Designing a minibinder against a heavy metal-binding domain-containing protein

The surface our binder covers is made of a few strands, the start of a helix, and loops rich in glycine and methionine, so it offers both nonpolar side chains and exposed backbone. It belongs to the target, a heavy metal-binding domain-containing protein from Eubacteriales. The binder is a helical miniprotein of 94 residues.

Target sequence: MIITTTLSVEGRTISEYLGIVSAAQVMVMPGGNKGVQRGWQAGVDGATEILLQQAASLGADAVVGVSYTPFGMNICATGTAVRLI

Starting binder sequence: SKEEKESGKKVEKILEDLPKNDRDNVREFLKDLKDGDPDVSDETKEKAIKEGREGIAINEKYFDSLSKAGQKKFLAIKRLYLVLIRMMKRKLAQ

In silico complex, binder last:
Amino acid sequence: MIITTTLSVEGRTISEYLGIVSAAQVMVMPGGNKGVQRGWQAGVDGATEILLQQAASLGADAVVGVSYTPFGMNICATGTAVRLI
Amino acid sequence: SKEEKESGKKVEKILEDLPKNDRDNVREFLKDLKDGDPDVSDETKEKAIKEGREGIAINEKYFDSLSKAGQKKFLAIKRLYLVLIRMMKRKLAQ
């Protein structure tokens, strides 16, 4: 399954909009610049997995318009599940 | 000190409930905290304490909105942060 921050997938056409997918993940960010950077990447990876699972349950070929936003100790992710041709 | 050793043992036990990447990240932070690494300055310790408390308060406020898996993870992370905050405060007092 394709996942992208862009609104489209180059060389493909969106045939159907299946709905919004979203995720939240509590991050572990113990301090220091490296601790924050590693915590963020682990949070992105975890939230991405949840988005892909939701999109798969909808029968999607891709998730487009993906964004990641921190809130408190959480990383929040959203995207749009689509079919491609 | 005895307090530092007991805090370290508590952290290791809590880490058993967390994924490998989170465990490794915390262990690296604890090494830097012990060694006095410039990456863990007094300013970053104070910031981490404040942000940790704020993050706990937010997740406590919205606890019922979390999934069961999310609730379990948050409780482990809360236990972890309470110990980390105490360890950082001890270092700031030295």
């Amino acid at each position: 399954m394709i996942i992208t921050t862009t609104l489209s997938v180059e060389g493909r056409t969106i045939s159907e909009y299946l709905g919004i997918v979203s995720a939240a993940q509590v991050m572990v960010m113990p301090g220091g610049n490296k601790g924050v950077q590693r915590g963020w990447q682990a949070g992105v990876d975890g939230a991405t997995e949840i988005l892909l699972q939701q999109a798969a349950s909808l029968g999607a070929d891709a998730v487009v318009g993906v964004s990641y936003t921190p809130f408190g100790m959480n990383i929040c992710a959203t995207g749009t599940a689509v079919r491609l041709i | 000190s005895k307090e530092e050793k007991e805090s370290g043992k508590k952290v290791e036990k809590i880490l058993e409930d967390l994924p490998k990447n989170d465990r490794d990240n915390v262990r690296e932070f604890l090494k830097d905290l012990k060694d006095g690494d410039p990456d863990v300055s007094d300013e970053t310790k104070e910031k981490a304490i404040k942000e940790g408390r704020e993050g706990i308060a937010i997740n406590e406020k919205y606890f019922d909105s979390l999934s069961k898996a999310g609730q379990k993870k948050f409780l482990a992370i809360k236990r972890l942060y309470l110990v980390l905050i105490r360890m950082m405060k001890r270092k700031l007092a030295q």

None of these binders has been made or tested, and all structures and outcomes are computed. Each mutant is built from and compared with the baseline, the best design so far, which at first is the starting sequence. Every change is in the binder.

Problem. Binder K73, in helix 4, hydrogen-bonds to the backbone of target V26. Is K73T an improvement over the baseline?

Solution. No, it is predicted to be a large step backward, and the baseline stays. The mutant has no reliable placement on the target. Threonine is probably too short to reach the backbone that lysine contacts.

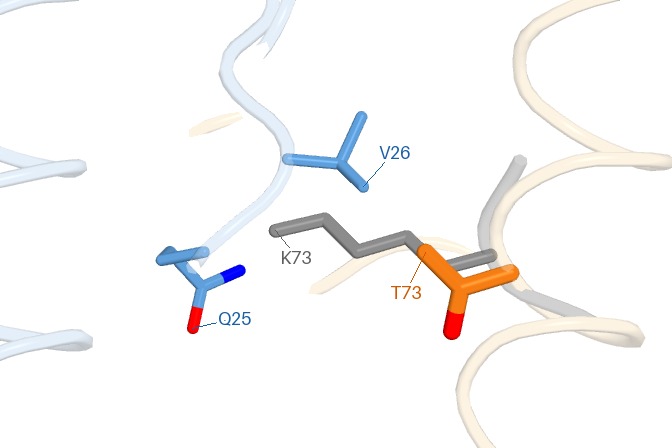
K73T beside target Q25 and V26, with the old side chain in gray, the new one in orange and target residues in blue. In every panel, a dashed line is a polar contact in that particular model; a bond that most other predictions lack is treated as absent in the text.

Problem. K73M replaces the same lysine, the partner of target V26, with a side chain of similar length. Is complex formation favoured or disfavoured?

Solution. Disfavoured, according to the prediction, so lysine remains. Again no dependable bound arrangement emerges. Methionine has reach but cannot donate a side-chain hydrogen bond, which suggests that lysine's amino group matters as well as its length.

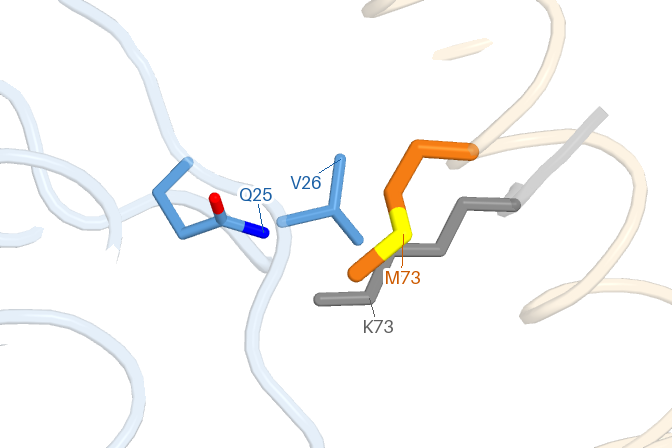
K73M beside target Q25 and V26.

Problem. Binder D39, in the loop after helix 2, rests against target G32 and N33 and hydrogen-bonds to the backbone and side chain of N33. Does D39L make the binder less effective?

Solution. Yes, its predicted binding is far weaker, and the change is dropped. The model cannot settle on a complex. Leucine is branched like aspartate but nonpolar, so it would likely leave the target's polar groups without partners.

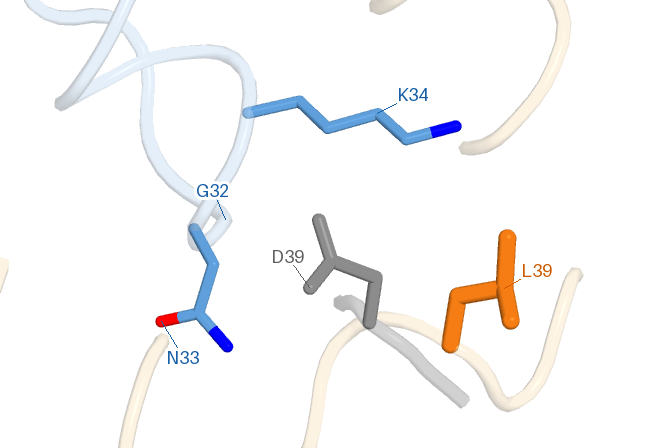
D39L laid onto the baseline's pose, with target G32, N33 and K34.

Problem. Binder N25, in helix 2, lies against target P30, G35 and R38 and hydrogen-bonds to the G35 backbone. Suppose N25W is combined with D39L, at the loop position beside target N33. Is this a better binder than the baseline?

Solution. No, it is predicted to be a much poorer one, with no trustworthy pose, and neither change is kept. Tryptophan may be too bulky here, but D39L is very costly alone, so we cannot judge N25W separately.

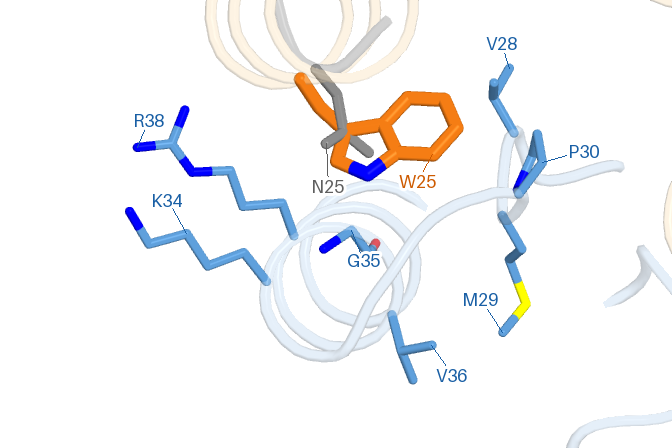
N25W among target residues including P30, G35 and R38.

Problem. The binder's own V26, in helix 2, only grazes target V28 and P30, while binder K73 bonds to the backbone of the target's V26. What is the verdict on V26F with K73L?

Solution. Unfavourable, with weaker predicted binding, so the baseline holds. The binder's position becomes uncertain. Leucine lacks lysine's amino group, as threonine and methionine do, and phenylalanine may crowd the target loop, though the blame cannot be divided.

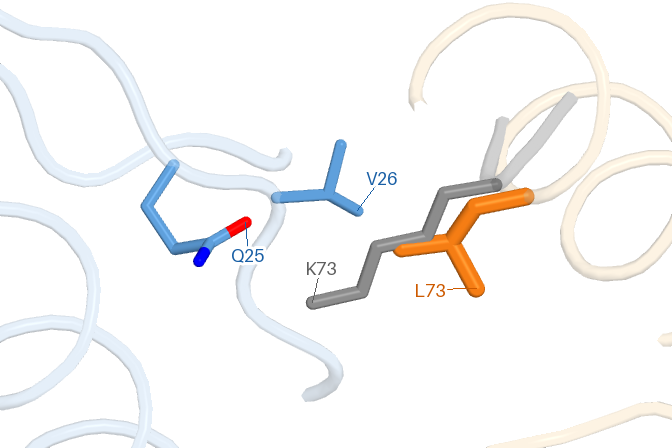
K73L beside target Q25 and V26.

Problem. Binder G55, in helix 3, makes only glancing contact with target M73. Which way does affinity move with G55V?

Solution. Downward, in the prediction, and glycine stays. There is no convincing complex to inspect, but a plausible reading is that branched valine needs more room than this spot offers.

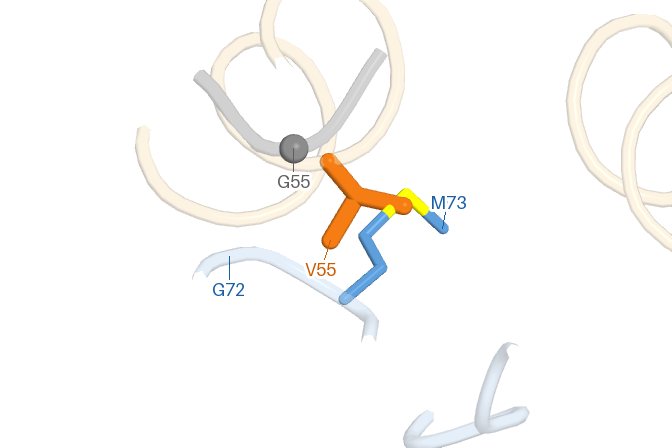
G55V laid onto the baseline's pose, with target G72 and M73.

Problem. Binder G70, in helix 4, has no lasting contact with the target. Does G70N improve on the baseline?

Solution. Yes, it is a large predicted improvement, and this mutant becomes the baseline. N70 hydrogen-bonds to the backbone of target A24 and leans on target V26. Elsewhere, binder I58 gains contact with target G72, and binder N59 now touches target M73 and bonds to its backbone. The new amide seems to fasten helix 4 to the target strand, which may help seat helix 3 too.

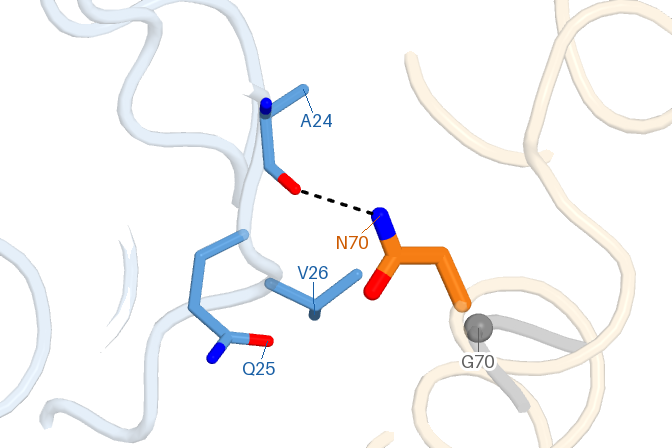
G70N beside target A24, Q25 and V26.

Problem. In this baseline, binder N25 touches target P30, G35 and R38, with hydrogen bonds to R38 and the G35 backbone. Does N25E favour or disfavour complex formation?

Solution. It is computed to disfavour it, so asparagine is retained. E25 forms a salt bridge with target R38 but gives up target P30 and G35. Other contacts shift both ways: binder N70 gains hydrogen bonds, for example, while binder Y81 stops packing against target M29. A charge pair apparently does not make up for the close fit of the shorter amide, which can also donate a hydrogen bond to backbone.

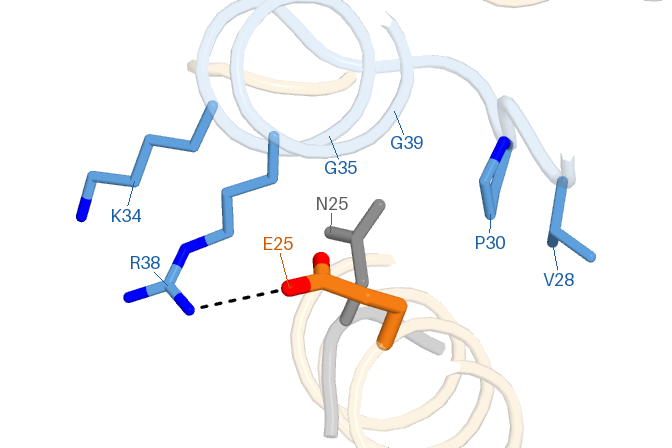
N25E among target residues including P30, G35 and R38.

Problem. Binder Y62, in helix 3, sits against target F71, and binder N70 engages target A24 and V26. Do Y62H and N70G together render the binder less effective?

Solution. Yes, far less effective by prediction, and both are discarded. Neither new residue keeps a steady hold on the target, and the helix 3 contacts that arrived with G70N vanish. Undoing that change probably explains much of the fall. Losing contact with target F71 may add to it, but Y62H is not tried alone.

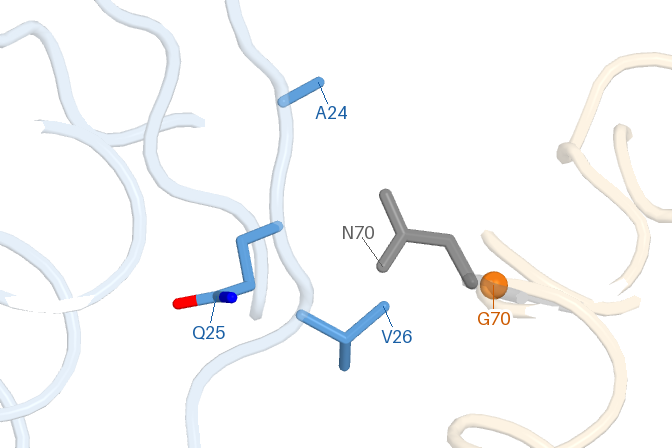
N70G beside target A24, Q25 and V26.

Problem. Binder T44, in helix 3, just brushes target G32 and N33. If a colleague asks whether the T44N version is the better binder, what do you say?

Solution. Yes, it is predicted to be better, and T44N joins G70N in the baseline. N44 settles against target G32. In addition, binder N25 bonds to the backbone of target V28, binder K73 bonds to target Q25, and binder D37 forms a salt bridge with target K34. A polar side chain that does not branch right beside the backbone may fit this glycine-rich loop more closely.

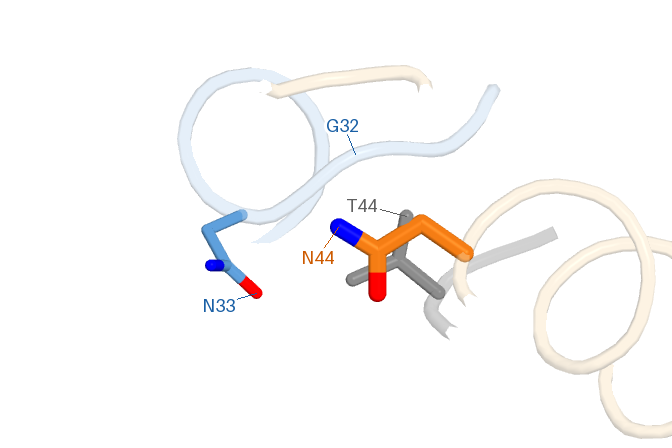
T44N beside target G32 and N33.

Problem. Binder F29, in helix 2, covers target P30 and G31. Binder D39 now lies along target G32, N33 and K34, bonding to the backbone of N33 and K34. What is the verdict on F29K with D39Y?

Solution. Strongly unfavourable for predicted binding, so the baseline is unchanged. No well-defined complex results. Lysine removes a flat ring from the proline, and tyrosine replaces a compact carboxylate with a bulky ring. Either change, or both, could be responsible.

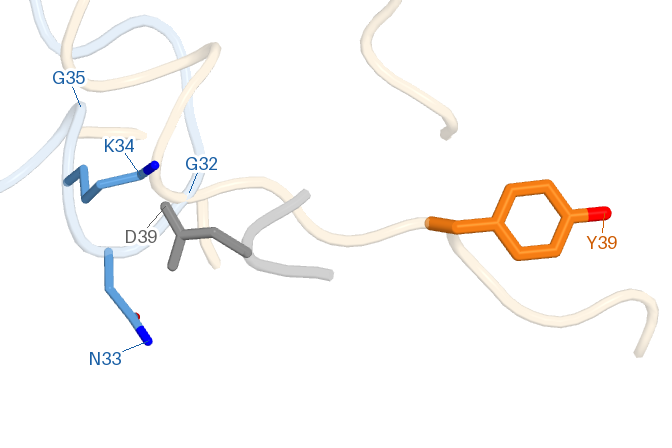
D39Y laid onto the baseline's pose, with target G32 through G35.

Problem. In helix 3, binder K47 has no consistent target contact, and binder A48 lightly touches target P30 and G31. In which direction do K47W and A48Q move affinity?

Solution. Steeply downward, the model predicts, and the pair is rejected. W47 reaches target V36, while Q48 presses on target P30 and G31. Both Q48 and binder N44 bond to the target G31 backbone. However, binder N25 loses target G35, and binder N59 loses its bond to the target M73 backbone. The added bulk may lever the binder away from contacts worth more than the new ones.

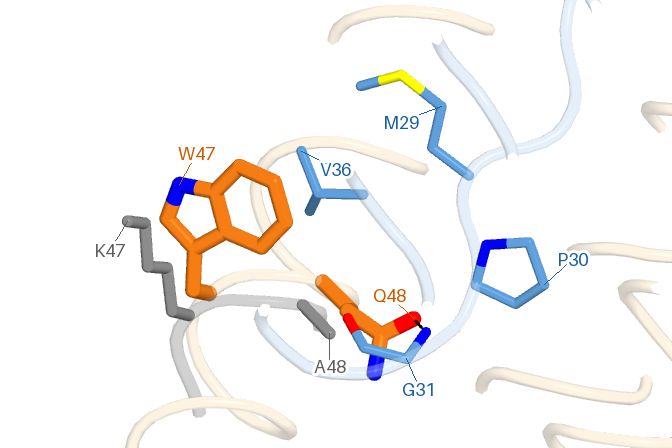
A48Q and K47W with target M29, P30, G31 and V36.

Problem. Binder D22, in helix 2, touches target V28, and binder I77, in helix 4, nestles among target V26, V28 and M73. Is D22M with I77Y an improvement?

Solution. No, predicted binding takes a long step backward, and neither change is carried on. M22 meets target M27 instead of V28, and Y77 trades target M73 for M27. Binder N25 and K73 lose their bonds to the backbones of target V28 and V26, respectively. Tyrosine may be wedging the surfaces apart, although the methionine could also contribute.

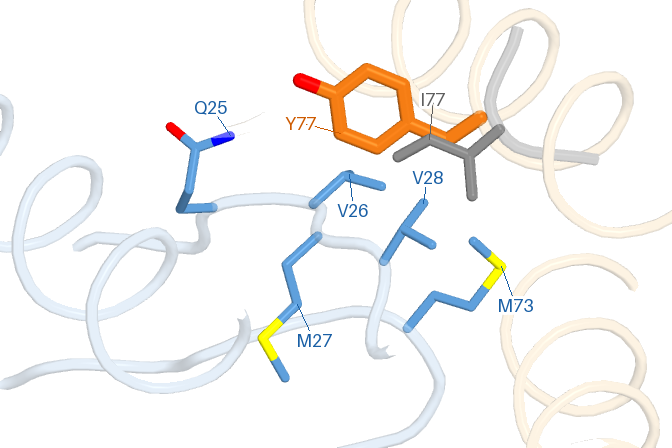
I77Y among target residues including V26, M27, V28 and M73.

Problem. Binder K10, in helix 1, and the binder's own K34, in helix 2, have no persistent target contacts. Is complex formation favoured or disfavoured by K10E with K34D?

Solution. Neither, as predicted formation is about the same, and the baseline stands. The new acids do not engage the target either, which probably explains why reversing these charges matters so little.

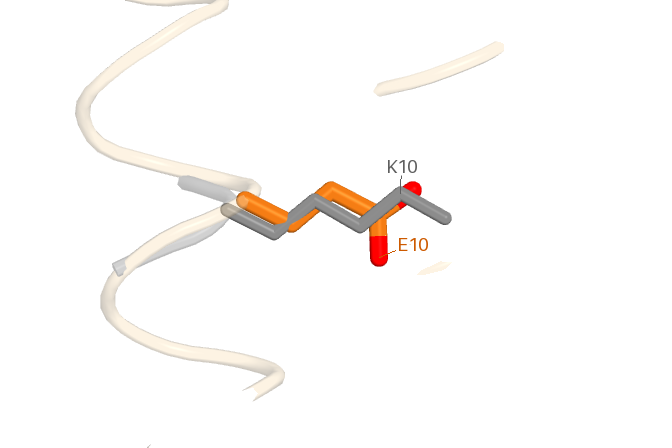
K10E, with no target residue close enough to be drawn.

Problem. Return to binder D39, which bonds to the backbone of target N33 and K34. Does D39R make the binder less effective?

Solution. Yes, it is expected to bind far less well, and aspartate stays. The mutant finds no reliable seat. Those target residues begin a helix, where exposed backbone NH groups generally welcome a small, negatively charged acceptor. That would account for arginine, leucine and tyrosine all appearing in poorly ranked mutants.

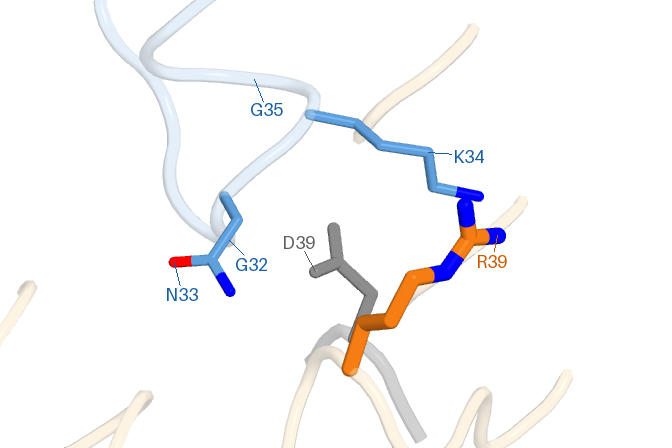
D39R laid onto the baseline's pose, with target G32 through G35.

Problem. Binder N21, in helix 2, scarcely reaches target A42 and D45, while binder I77 contacts target V26, V28 and M73. Would you call the mutant with N21K and I77V a better binder than the baseline?

Solution. Yes, it is predicted to be far better, and both changes enter the baseline. K21 lies against target A42 and forms a salt bridge with target D45. V77 keeps isoleucine's partners, and binder N70 gains a bond to the target V26 backbone. Lysine plausibly supplies reach and complementary charge, and valine may let helix 4 sit closer, but the credit belongs to the pair.

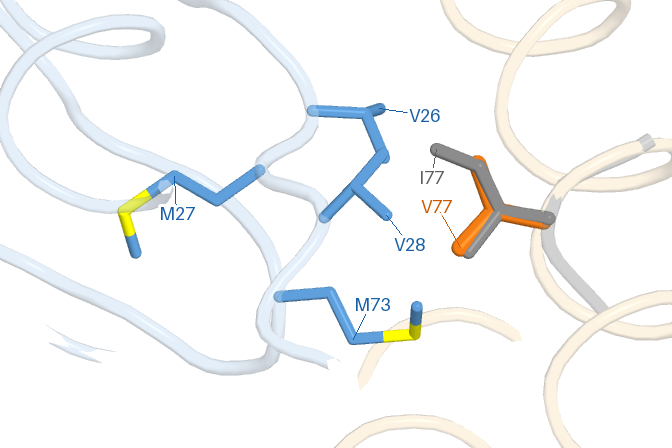
I77V with target V26, M27, V28 and M73.

Problem. Binder N44 rests on target G32. What is the verdict on N44I?

Solution. Unfavourable, with much weaker predicted binding, so asparagine remains. The bound arrangement is no longer dependable. Isoleucine branches beside the backbone, as threonine does, and is also nonpolar, which fits the idea that this loop prefers asparagine's shape and polarity.

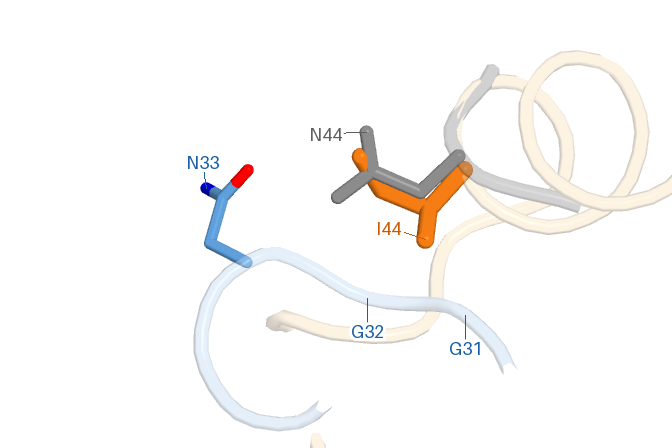
N44I laid onto the baseline's pose, with target G31, G32 and N33.

Problem. Binder G55 is in faint contact with target G72 and M73. Where does affinity go with G55A?

Solution. Nowhere much: predicted affinity stays about level, and the baseline keeps glycine. A55 and its binder neighbour I56 both gain contact with target M73, without evident benefit. Given the valine result, there seems to be room for a methyl group but little more.

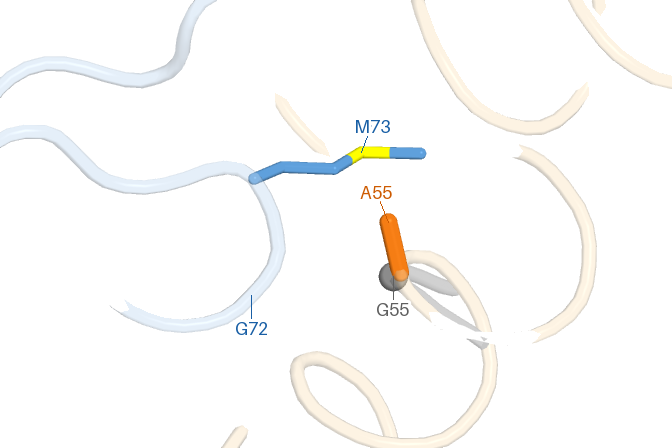
G55A beside target G72 and M73.

Problem. Binder N59, in helix 3, touches target M73 and hydrogen-bonds to its backbone and to target N74. Binder Y81, in helix 4, touches target M29 and M73 and bonds to the M29 backbone. Is N59F with Y81F an improvement?

Solution. No, it is a major predicted setback, with no credible pose, and the baseline is retained. Phenylalanine offers neither the amide nor the hydroxyl, so lost hydrogen bonds are a likely cause, perhaps with crowding at binder position 59. We cannot tell which change costs more.

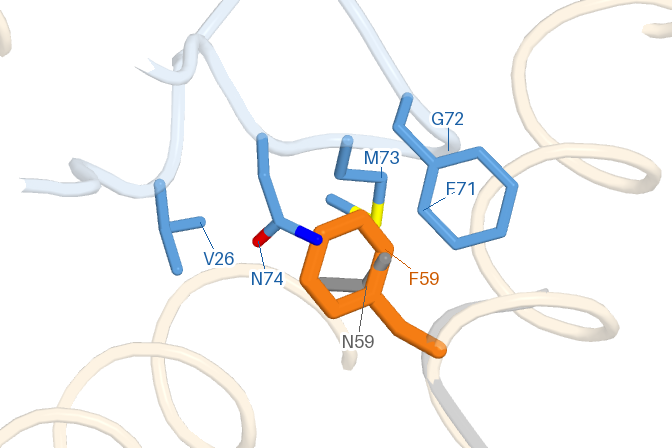
N59F laid onto the baseline's pose, with target residues including F71, M73 and N74.

The best design in the series carries N21K, T44N, G70N and I77V. It ranks far above the start in predicted binding, and its interface is modelled with confidence.

Final binder sequence: SKEEKESGKKVEKILEDLPKKDRDNVREFLKDLKDGDPDVSDENKEKAIKEGREGIAINEKYFDSLSKANQKKFLAVKRLYLVLIRMMKRKLAQ

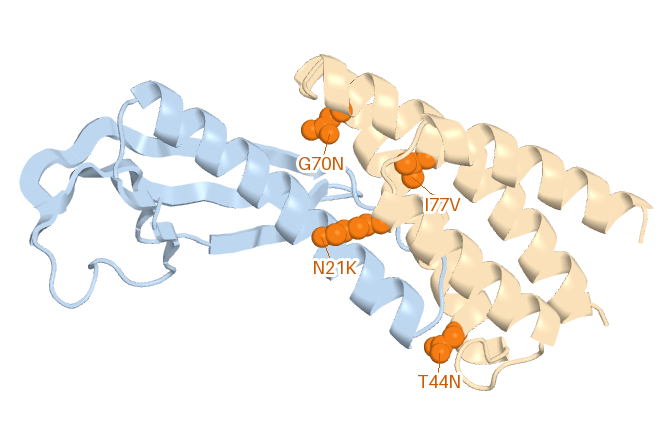
The whole final complex, with the target in pale blue, the binder in pale orange and the side chains that differ from the start as orange spheres.

What, then, does this target want from a binder? Above all, the predictions favour polar side chains that reach its exposed backbone. The clearest cases are aspartate at binder position 39 for target N33 and K34, asparagine at 70 for target A24 and V26, lysine at 73 for target V26, and asparagine at 25 for target V28 and G35. They also favour asparagine at binder position 44, against target G32. Binder N59 and Y81 bond to backbone too, though they are only changed together.

Around these, the favoured design lays binder F29 on target P30 and G31, binder Y62 on target F71, and a compact binder V77 among target V26, V28 and M73. It matches charges at the edges, with binder K21 facing target D45 and binder D32 and D37 facing target K34. Support for these choices is less direct, since it comes from paired changes or modelled contacts alone.

The predictions argue against replacing the backbone-binding residues with nonpolar or bulky ones, or trading the fit of binder N25 for a salt bridge. They favour glycine or alanine at binder position 55, and suggest caution with bulk at 47, 48 and 77. On this surface, a new contact is unlikely to help if it costs the hydrogen bonds to the target's backbone.